# Design review: a minibinder against Anaplasma phagocytophilum ribosomal protein uS17

Target, small ribosomal subunit protein uS17: MSKGVLVGVVTDARRDKTVKVSVYRMVHHKVYKKIVKKCRVYSVHDEQNRCARGDVVKIREHVPISATKRWIVVDE

Starting binder, 88 residues: SEEIPREVLNEFLEIVRQQFPEEYERIIKLKDEIEGRGLSVFSPRAKIMIALFMNAVEEGKASDEELKEVLEEFIEALKEIIEDHENQ

Backbone model:
């Protein structure tokens, strides 16, 4: 899997060309050596409206057309 | 679409096959049972565990023991699919 790519679950696909994707990451607690799970929700561009709620998808940062940093769905 | 979830599942299973063969065998047995009943392995909990595992592997900081813990939780999610079906 390429650097800068995250795997997440689509939690909202009601908007045109935009989905919400929940990304879970493991965070290490150095002292306790226990797994802590963190969830972050991303607004992700889906140009073709291909994602549905519940889909497992790959996302990456888009090299921007605008000054705003953006995430997009990776098809492959 | 269905192909996107399949590609991620296949990548996940190949990593597990290569690195955690005992857990792989347990997962395949459950997956075959679930699919043989006409059910999907993609429960909400199972999807979260796949995503967590894949992100942890990519980051490269998780120990084998930590990755096994995630796999055990994934296996529990698969068992829940079977248990929920049997209670209907």
């Amino acid at each position: 899997m390429s650097k800068g790519v995250l795997v997440g679950v689509v939690t909202d696909a009601r908007r045109d060309k935009t989905v919400k994707v929940s990304v879970y990451r493991m965070v290490h607690h150095k002292v306790y050596k226990k797994i802590v799970k963190k969830c972050r929700v991303y607004s992700v561009h889906d140009e073709q409206n291909r994602c549905a709620r519940g889909d497992v998808v790959k996302i990456r940062e888009h090299v921007p057309i605008s000054a705003t940093k953006r995430w997009i769905v990776v098809d492959e | 679409s269905e192909e996107i979830p399949r590609e991620v599942l296949n990548e996940f299973l190949e990593i597990v096959r290569q690195q955690f063969p005992e857990e792989y065998e347990r997962i395949i047995k459950l997956k075959d049972e679930i699919e043989g009943r006409g059910l999907s392995v993609f429960s909400p909990r199972a999807k979260i565990m796949i995503a967590l595992f894949m992100n942890a592997v990519e980051e490269g900081k998780a120990s084998d023991e930590e990755l096994k813990e995630v796999l055990e939780e994934f296996i529990e999610a698969l068992k829940e699919i079977i248990e929920d079906h049997e209670n209907q």

The site lay mostly on the target's β-strands. In the starting design, binder helix 3 ran across target V7, Y24, R25 and M26. On one side, helix 1 met target V56, V57 and K58; on the other, helix 4 met target H28, I35 and K37.

Nothing was measured in the lab: the structures were computed, and every effect was judged from the predicted interface. Each mutant was built on and compared with the template, meaning the best design up to that point.

## 1. A62F

A62F was expected to enhance affinity. In the binder loop between helices 3 and 4, alanine had touched only target M26, whereas phenylalanine also reached H28 and I35. Binder V70 gained a contact with target M26 as well. The ring probably covered a largely nonpolar patch that a methyl group could not span. This mutant became the template.

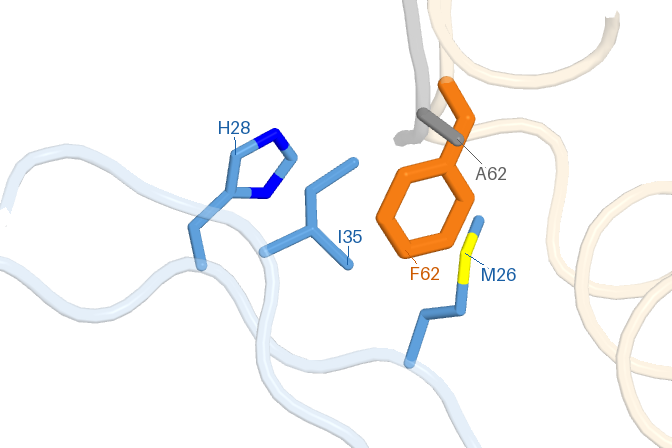
A62F beside target M26, H28 and I35, with the old side chain in gray, the new one in orange and target residues in blue. Only one of the repeated predictions is pictured each time, with dashes for its possible hydrogen bonds; the text goes by what most predictions agree on, which may be fewer bonds.

## 2. E58A

E58A, in helix 3, was predicted to be helpful and was carried forward. Glutamate had rested against target M1. Alanine hardly reached it, but binder E11 now packed against M1 and hydrogen-bonded to its backbone. Removing a charge from beside a nonpolar side chain may have been the benefit.

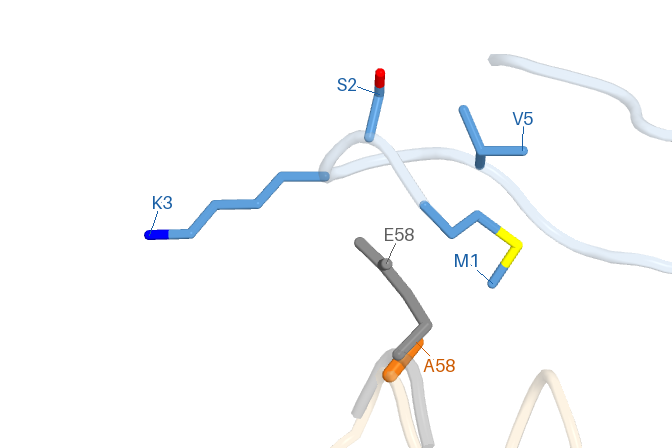
E58A with target M1, S2, K3 and V5.

## 3. M54F

The helix 3 substitution M54F was predicted to be harmful. Both side chains lay against target M1 and V7, but with phenylalanine, binder E11 lost target M1 and binder K47 lost target V9. Flexible methionine may have fitted this space better than a rigid ring. The template kept M54.

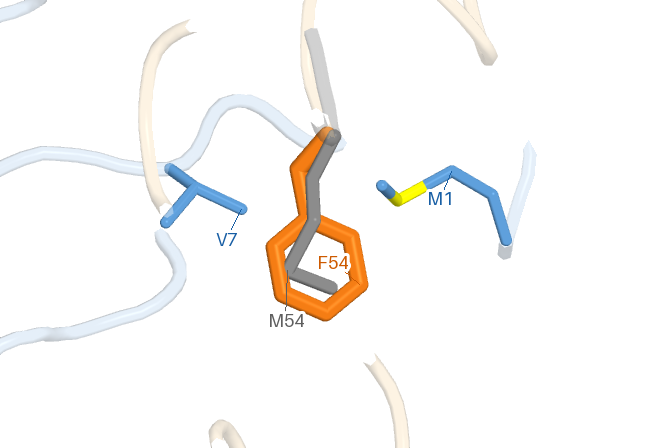
M54F next to target M1 and V7.

## 4. S1E

S1E was expected to reduce affinity sharply and was not kept. The binder's N-terminal serine had only grazed target A52 and D55, and glutamate found no stable partner. Binder E11 also lost its hydrogen bond to target M1. These small contact changes did not explain so large an effect.

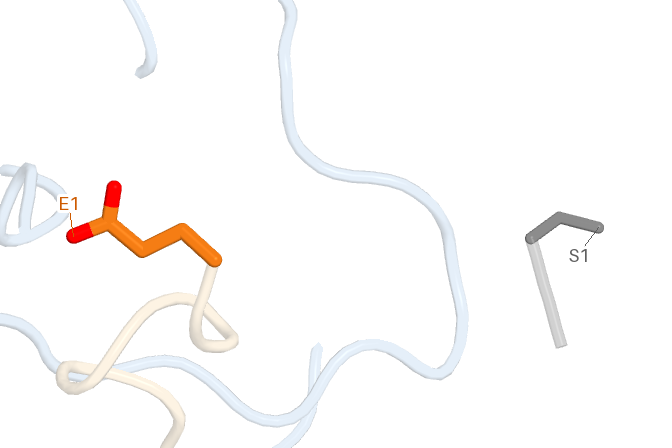
S1E, with the old binder overlaid on the new pose and no target residue near enough to draw.

## 5. E66R

In helix 4, E66R was predicted to be damaging. Glutamate had hydrogen-bonded to target H28 and packed against I35; arginine bonded to the backbone of target K33 instead. Other helix 4 residues picked up target I35, but binder F62 lost it, and the salt bridge from binder E73 to target K37 broke. The new contacts apparently did not make up for the old, and E66 stayed.

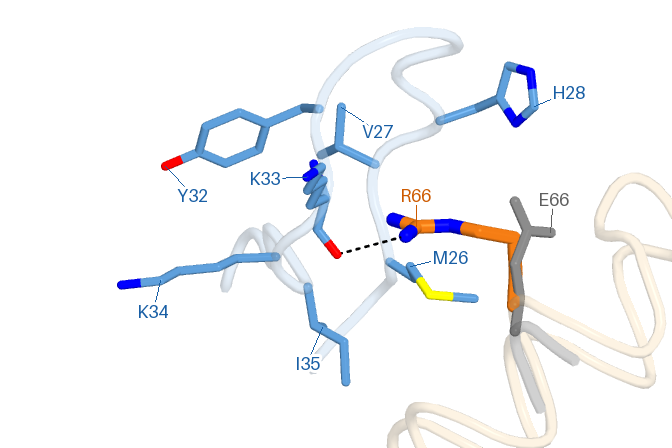
E66R among target M26, V27, H28 and Y32 to I35.

## 6. N55F

N55F was predicted to be severely harmful and was discarded. From helix 3, asparagine had hydrogen-bonded to the backbone of target V7 and Y24. Phenylalanine, whose ring cannot make those bonds, lay against target R25 and M26. Nonpolar contact seemed a poor exchange for satisfying the target's backbone polar groups.

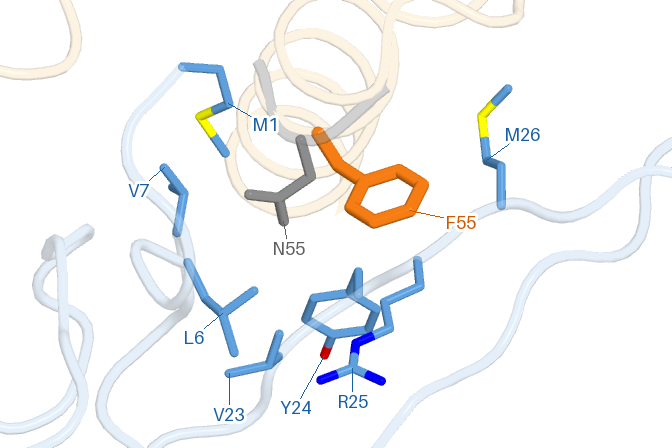
N55F with target residues including V7, Y24, R25 and M26.

## 7. F62A

The reversion F62A was expected to reduce affinity. Alanine only brushed target M26 and H28 and no longer reached I35. Binder K61, E66 and E69 made new contacts with this patch, apparently without replacing the ring. F62 thus still mattered with E58A present, and it was retained.

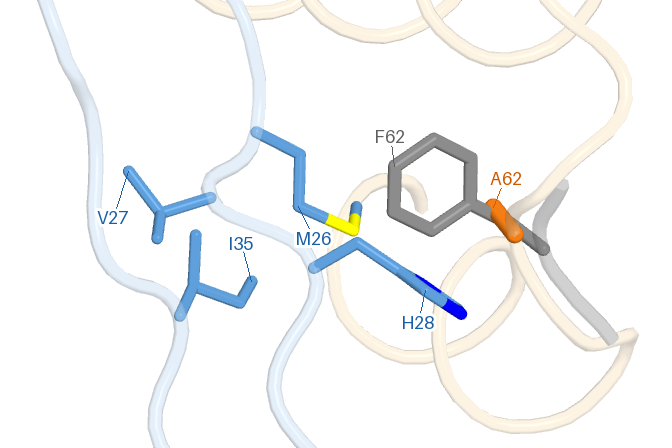
F62A beside target M26, V27, H28 and I35.

## 8. K47Y

K47Y, in helix 3, was predicted to be damaging. Lysine had lain along target V9, G54 and V56 and hydrogen-bonded to the G54 backbone. Tyrosine touched target G54, D55 and V56 but gave up both V9 and the hydrogen bond. Lysine's slender chain and terminal amine probably suited this spot better, and the template kept it.

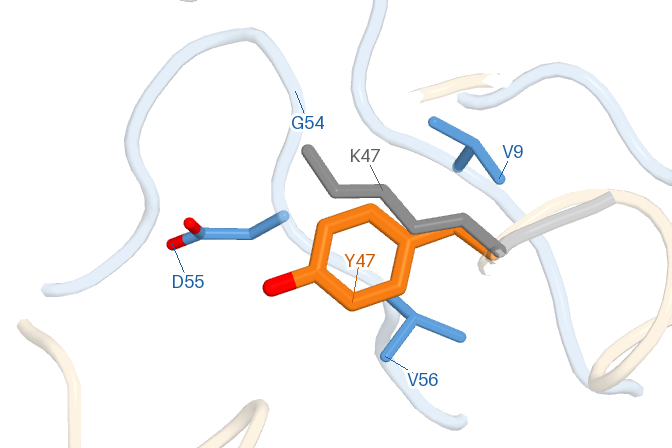
K47Y with target V9, G54, D55 and V56.

## 9. L67A

The prediction for L67A was that it would be harmful, so it was dropped. Neither residue at this helix 4 position held a lasting contact with the target, leaving the result unexplained by the interface. Leucine may have supported the binder's own fold.

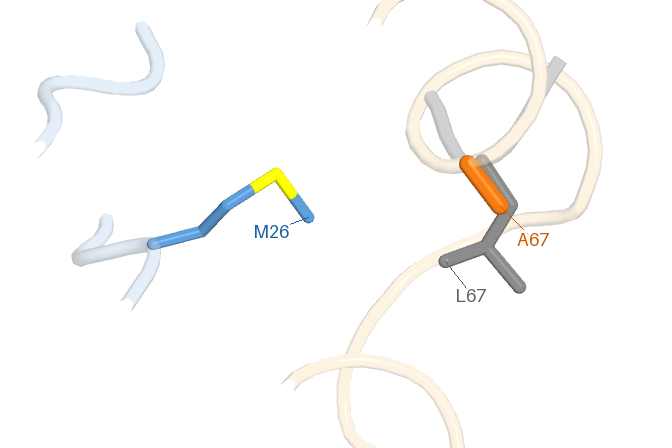
L67A with target M26.

## 10. E66D

E66D was expected to reduce affinity and was not adopted. Aspartate kept the charge but only skimmed target M26 and H28, losing the hydrogen bond to H28 and the packing against I35. It is one methylene shorter than glutamate, which suggested that reach mattered here.

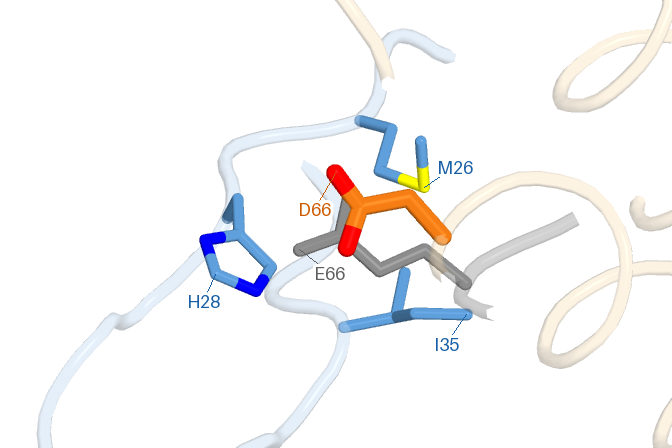
E66D near target M26, H28 and I35.

## 11. E11D

In helix 1, E11D was predicted to be tolerated, leaving the template unchanged. Aspartate preserved the salt bridge to target K58 while losing the packing and backbone hydrogen bond with target M1. That link to M1 therefore looked dispensable, and its loss was a weak explanation for other mutants' outcomes.

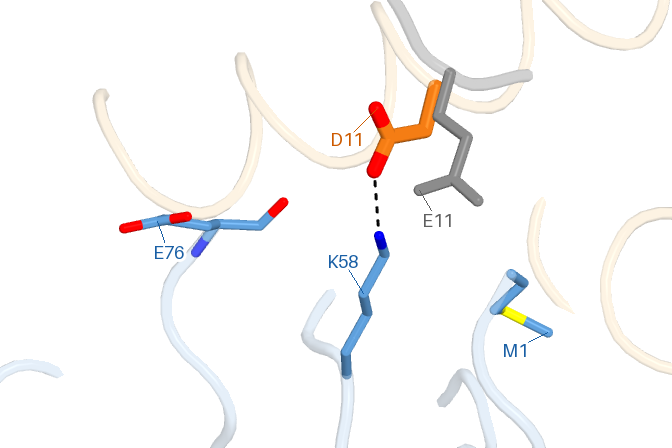
E11D with target M1, K58 and E76.

## 12. V8Y

V8Y, also in helix 1, was predicted to be harmful. Valine had sat against target V56; tyrosine added V57 and K58, with a hydrogen bond to the K58 backbone. Meanwhile, binder K47 lost target V9. The bulky ring may have disturbed how the binder was seated, though the contacts gave no clear cause. V8 stayed in the template.

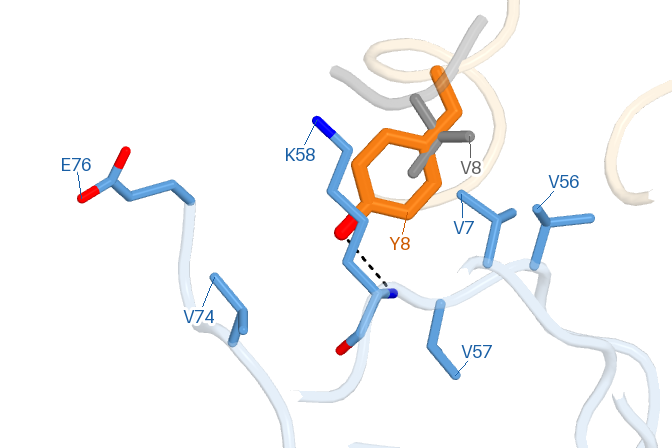
V8Y with target residues including V56, V57 and K58.

## 13. L67F

L67F was expected to reduce affinity and was set aside. Like leucine, phenylalanine made no persistent target contact, so the interface again offered no explanation. With both a smaller and a larger residue disfavored, a size preference within the binder was plausible.

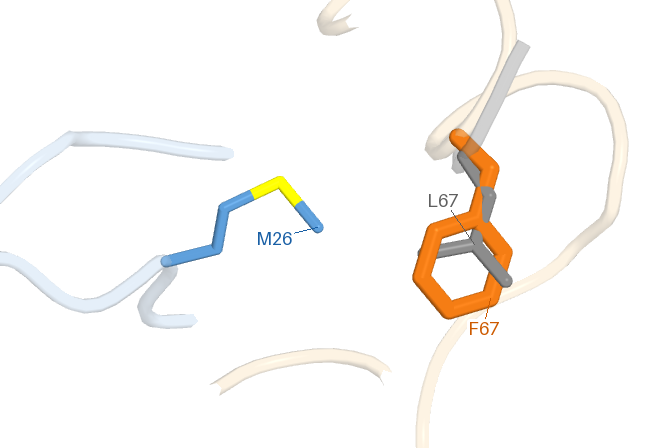
L67F with target M26.

## 14. N55E

N55E was predicted to be highly damaging and was not carried forward. Glutamate kept a hydrogen bond to the backbone of target V7 and touched L6 and V23, but lost the bond to Y24. Helix 1 contacts also shifted. Asparagine's amide can both donate and accept hydrogen bonds, which probably explained why neither a carboxylate nor a phenyl ring could replace it.

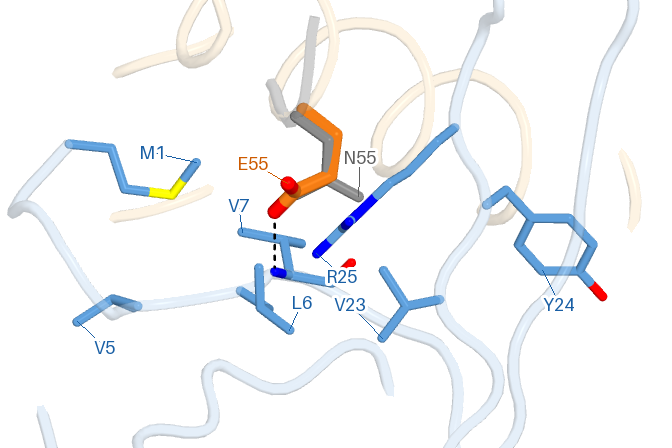
N55E with target residues including L6, V7, V23 and Y24.

## 15. E66K

The E66K mutant was expected to have reduced affinity, and the template stood. Lysine scarcely met target M26 and H28, and binder F62 lost its contact with target H28. Arginine, aspartate and lysine had all given up glutamate's hold on target H28 and I35, suggesting that both its length and its acidic tip were useful.

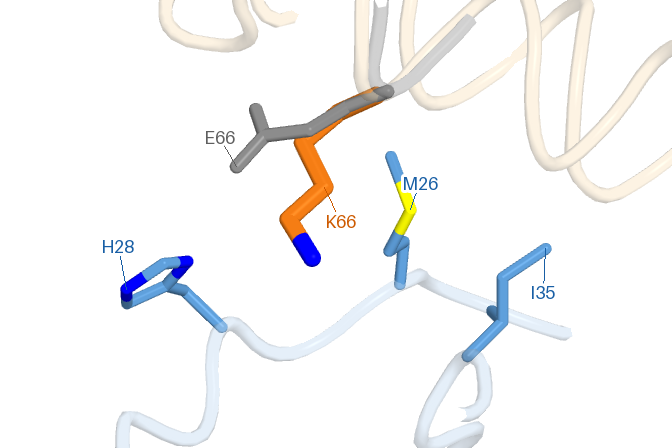
E66K near target M26, H28 and I35.

## 16. S1Y

S1Y was predicted to be very harmful and was discarded. Where serine had been at the fringe of target A52 and D55, tyrosine leaned on target R50, and binder E7 came against target E76. Bringing those two acids together may have been unfavorable, but the contacts did not account for the size of the effect.

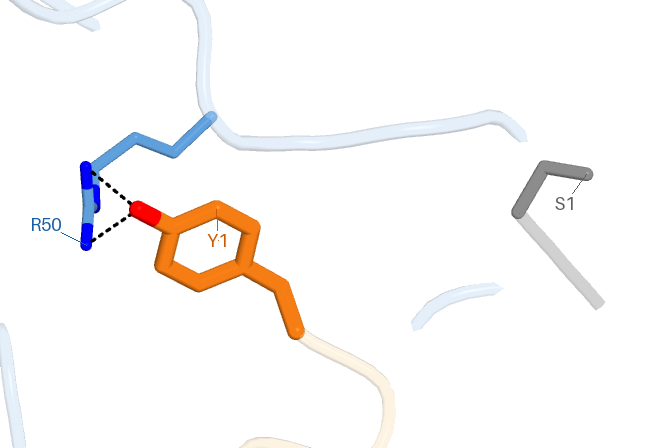
S1Y beside target R50, with the old binder overlaid on the new pose.

## 17. E7K

E7K, in helix 1, was predicted to be advantageous. Glutamate had been in marginal contact with target E76, whereas lysine formed a salt bridge with target D75. The charge reversal probably turned repulsion from the target's acidic C-terminus into attraction. Although binder E11 lost target M1 and binder K47 lost its packing against target G54, this mutant became the template.

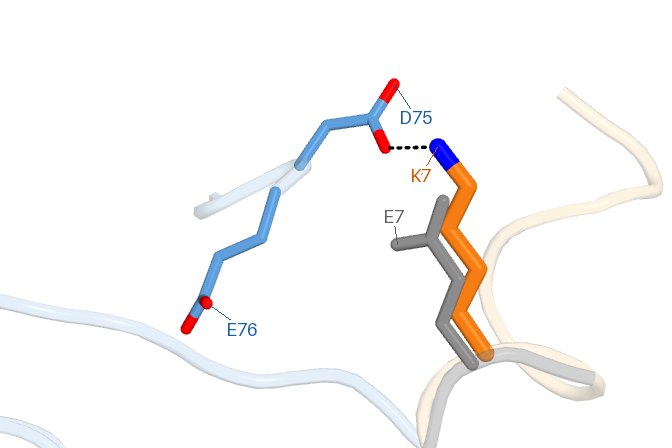
E7K with target D75 and E76.

## 18. S1E

On the template carrying E7K, S1E was predicted to be harmless. Serine had by now formed a backbone-to-backbone hydrogen bond with target R50. Glutamate held no stable contact, while binder I4 gained one with target D75. The contrast with mutant 4 suggested that binder K7 made this end of the interface less sensitive. With no clear gain, S1 was kept.

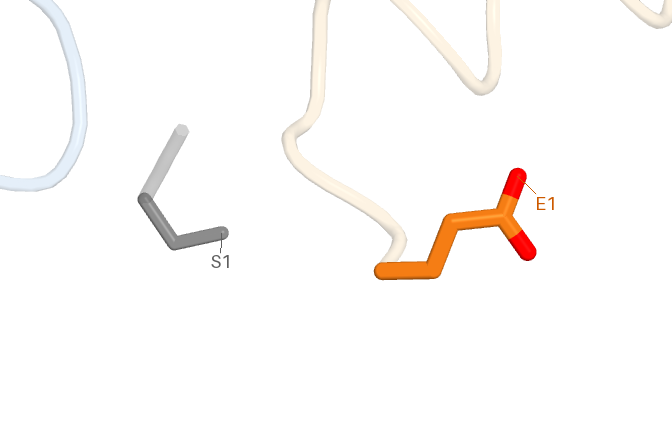
S1E, with the old binder superposed on the new pose and no target residue within drawing range.

## 19. E11Q

E11Q was expected to leave affinity about the same and was not adopted. Glutamine replaced the salt bridge to target K58 with a hydrogen bond and added another to the backbone of target E76. A polar partner for target K58 seemed sufficient, with or without a charge.

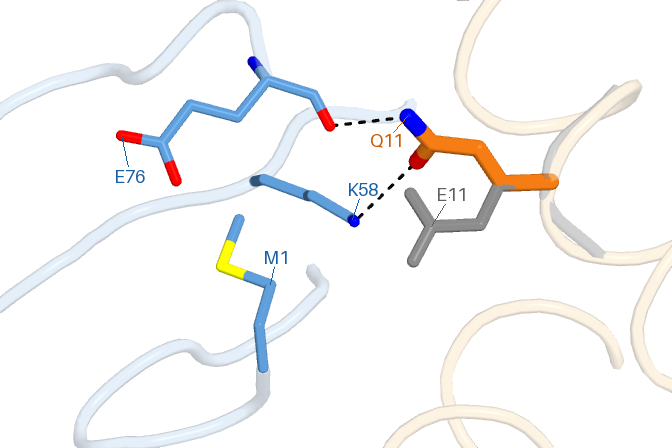
E11Q with target M1, K58 and E76.

## The best design and what the target wants

The best design was E7K/E58A/A62F, and together these substitutions were expected to enhance affinity greatly over the start. Its interface was predicted with confidence.

Final sequence: SEEIPRKVLNEFLEIVRQQFPEEYERIIKLKDEIEGRGLSVFSPRAKIMIALFMNAVAEGKFSDEELKEVLEEFIEALKEIIEDHENQ

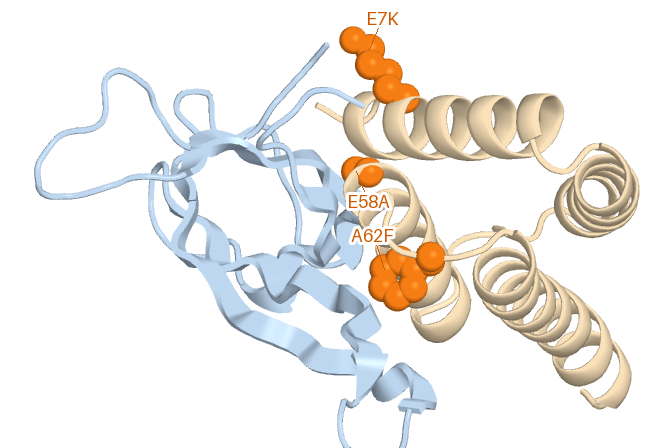
The final complex, with the target in pale blue, the binder in pale orange and side chains that differ from the start as orange spheres.

At the center of the site, the predictions most strongly favored binder N55, a small amide bonded to the backbone of target V7 and Y24. Along the same helix, they preferred flexible M54 and K47 to aromatic replacements, and alanine to glutamate at position 58. Binder I48, A51 and L52 supplied nonpolar packing around target V7 and Y24 but were never varied.

On one flank, the predictions favored an aromatic ring at binder position 62 over target M26, H28 and I35, with glutamate at position 66 reaching target H28. On the other, they favored lysine at binder position 7 facing target D75, and compact valine at position 8 against target V56. Binder position 11 accepted glutamate, aspartate or glutamine opposite target K58.

The predictions argued against replacing binder N55, shortening E66 or reversing its charge, resizing L67, and placing aromatic rings at positions 1, 8, 47 or 54. Extra contacts did not reliably improve predicted affinity, and the cost of glutamate at the binder's N-terminus depended on the template.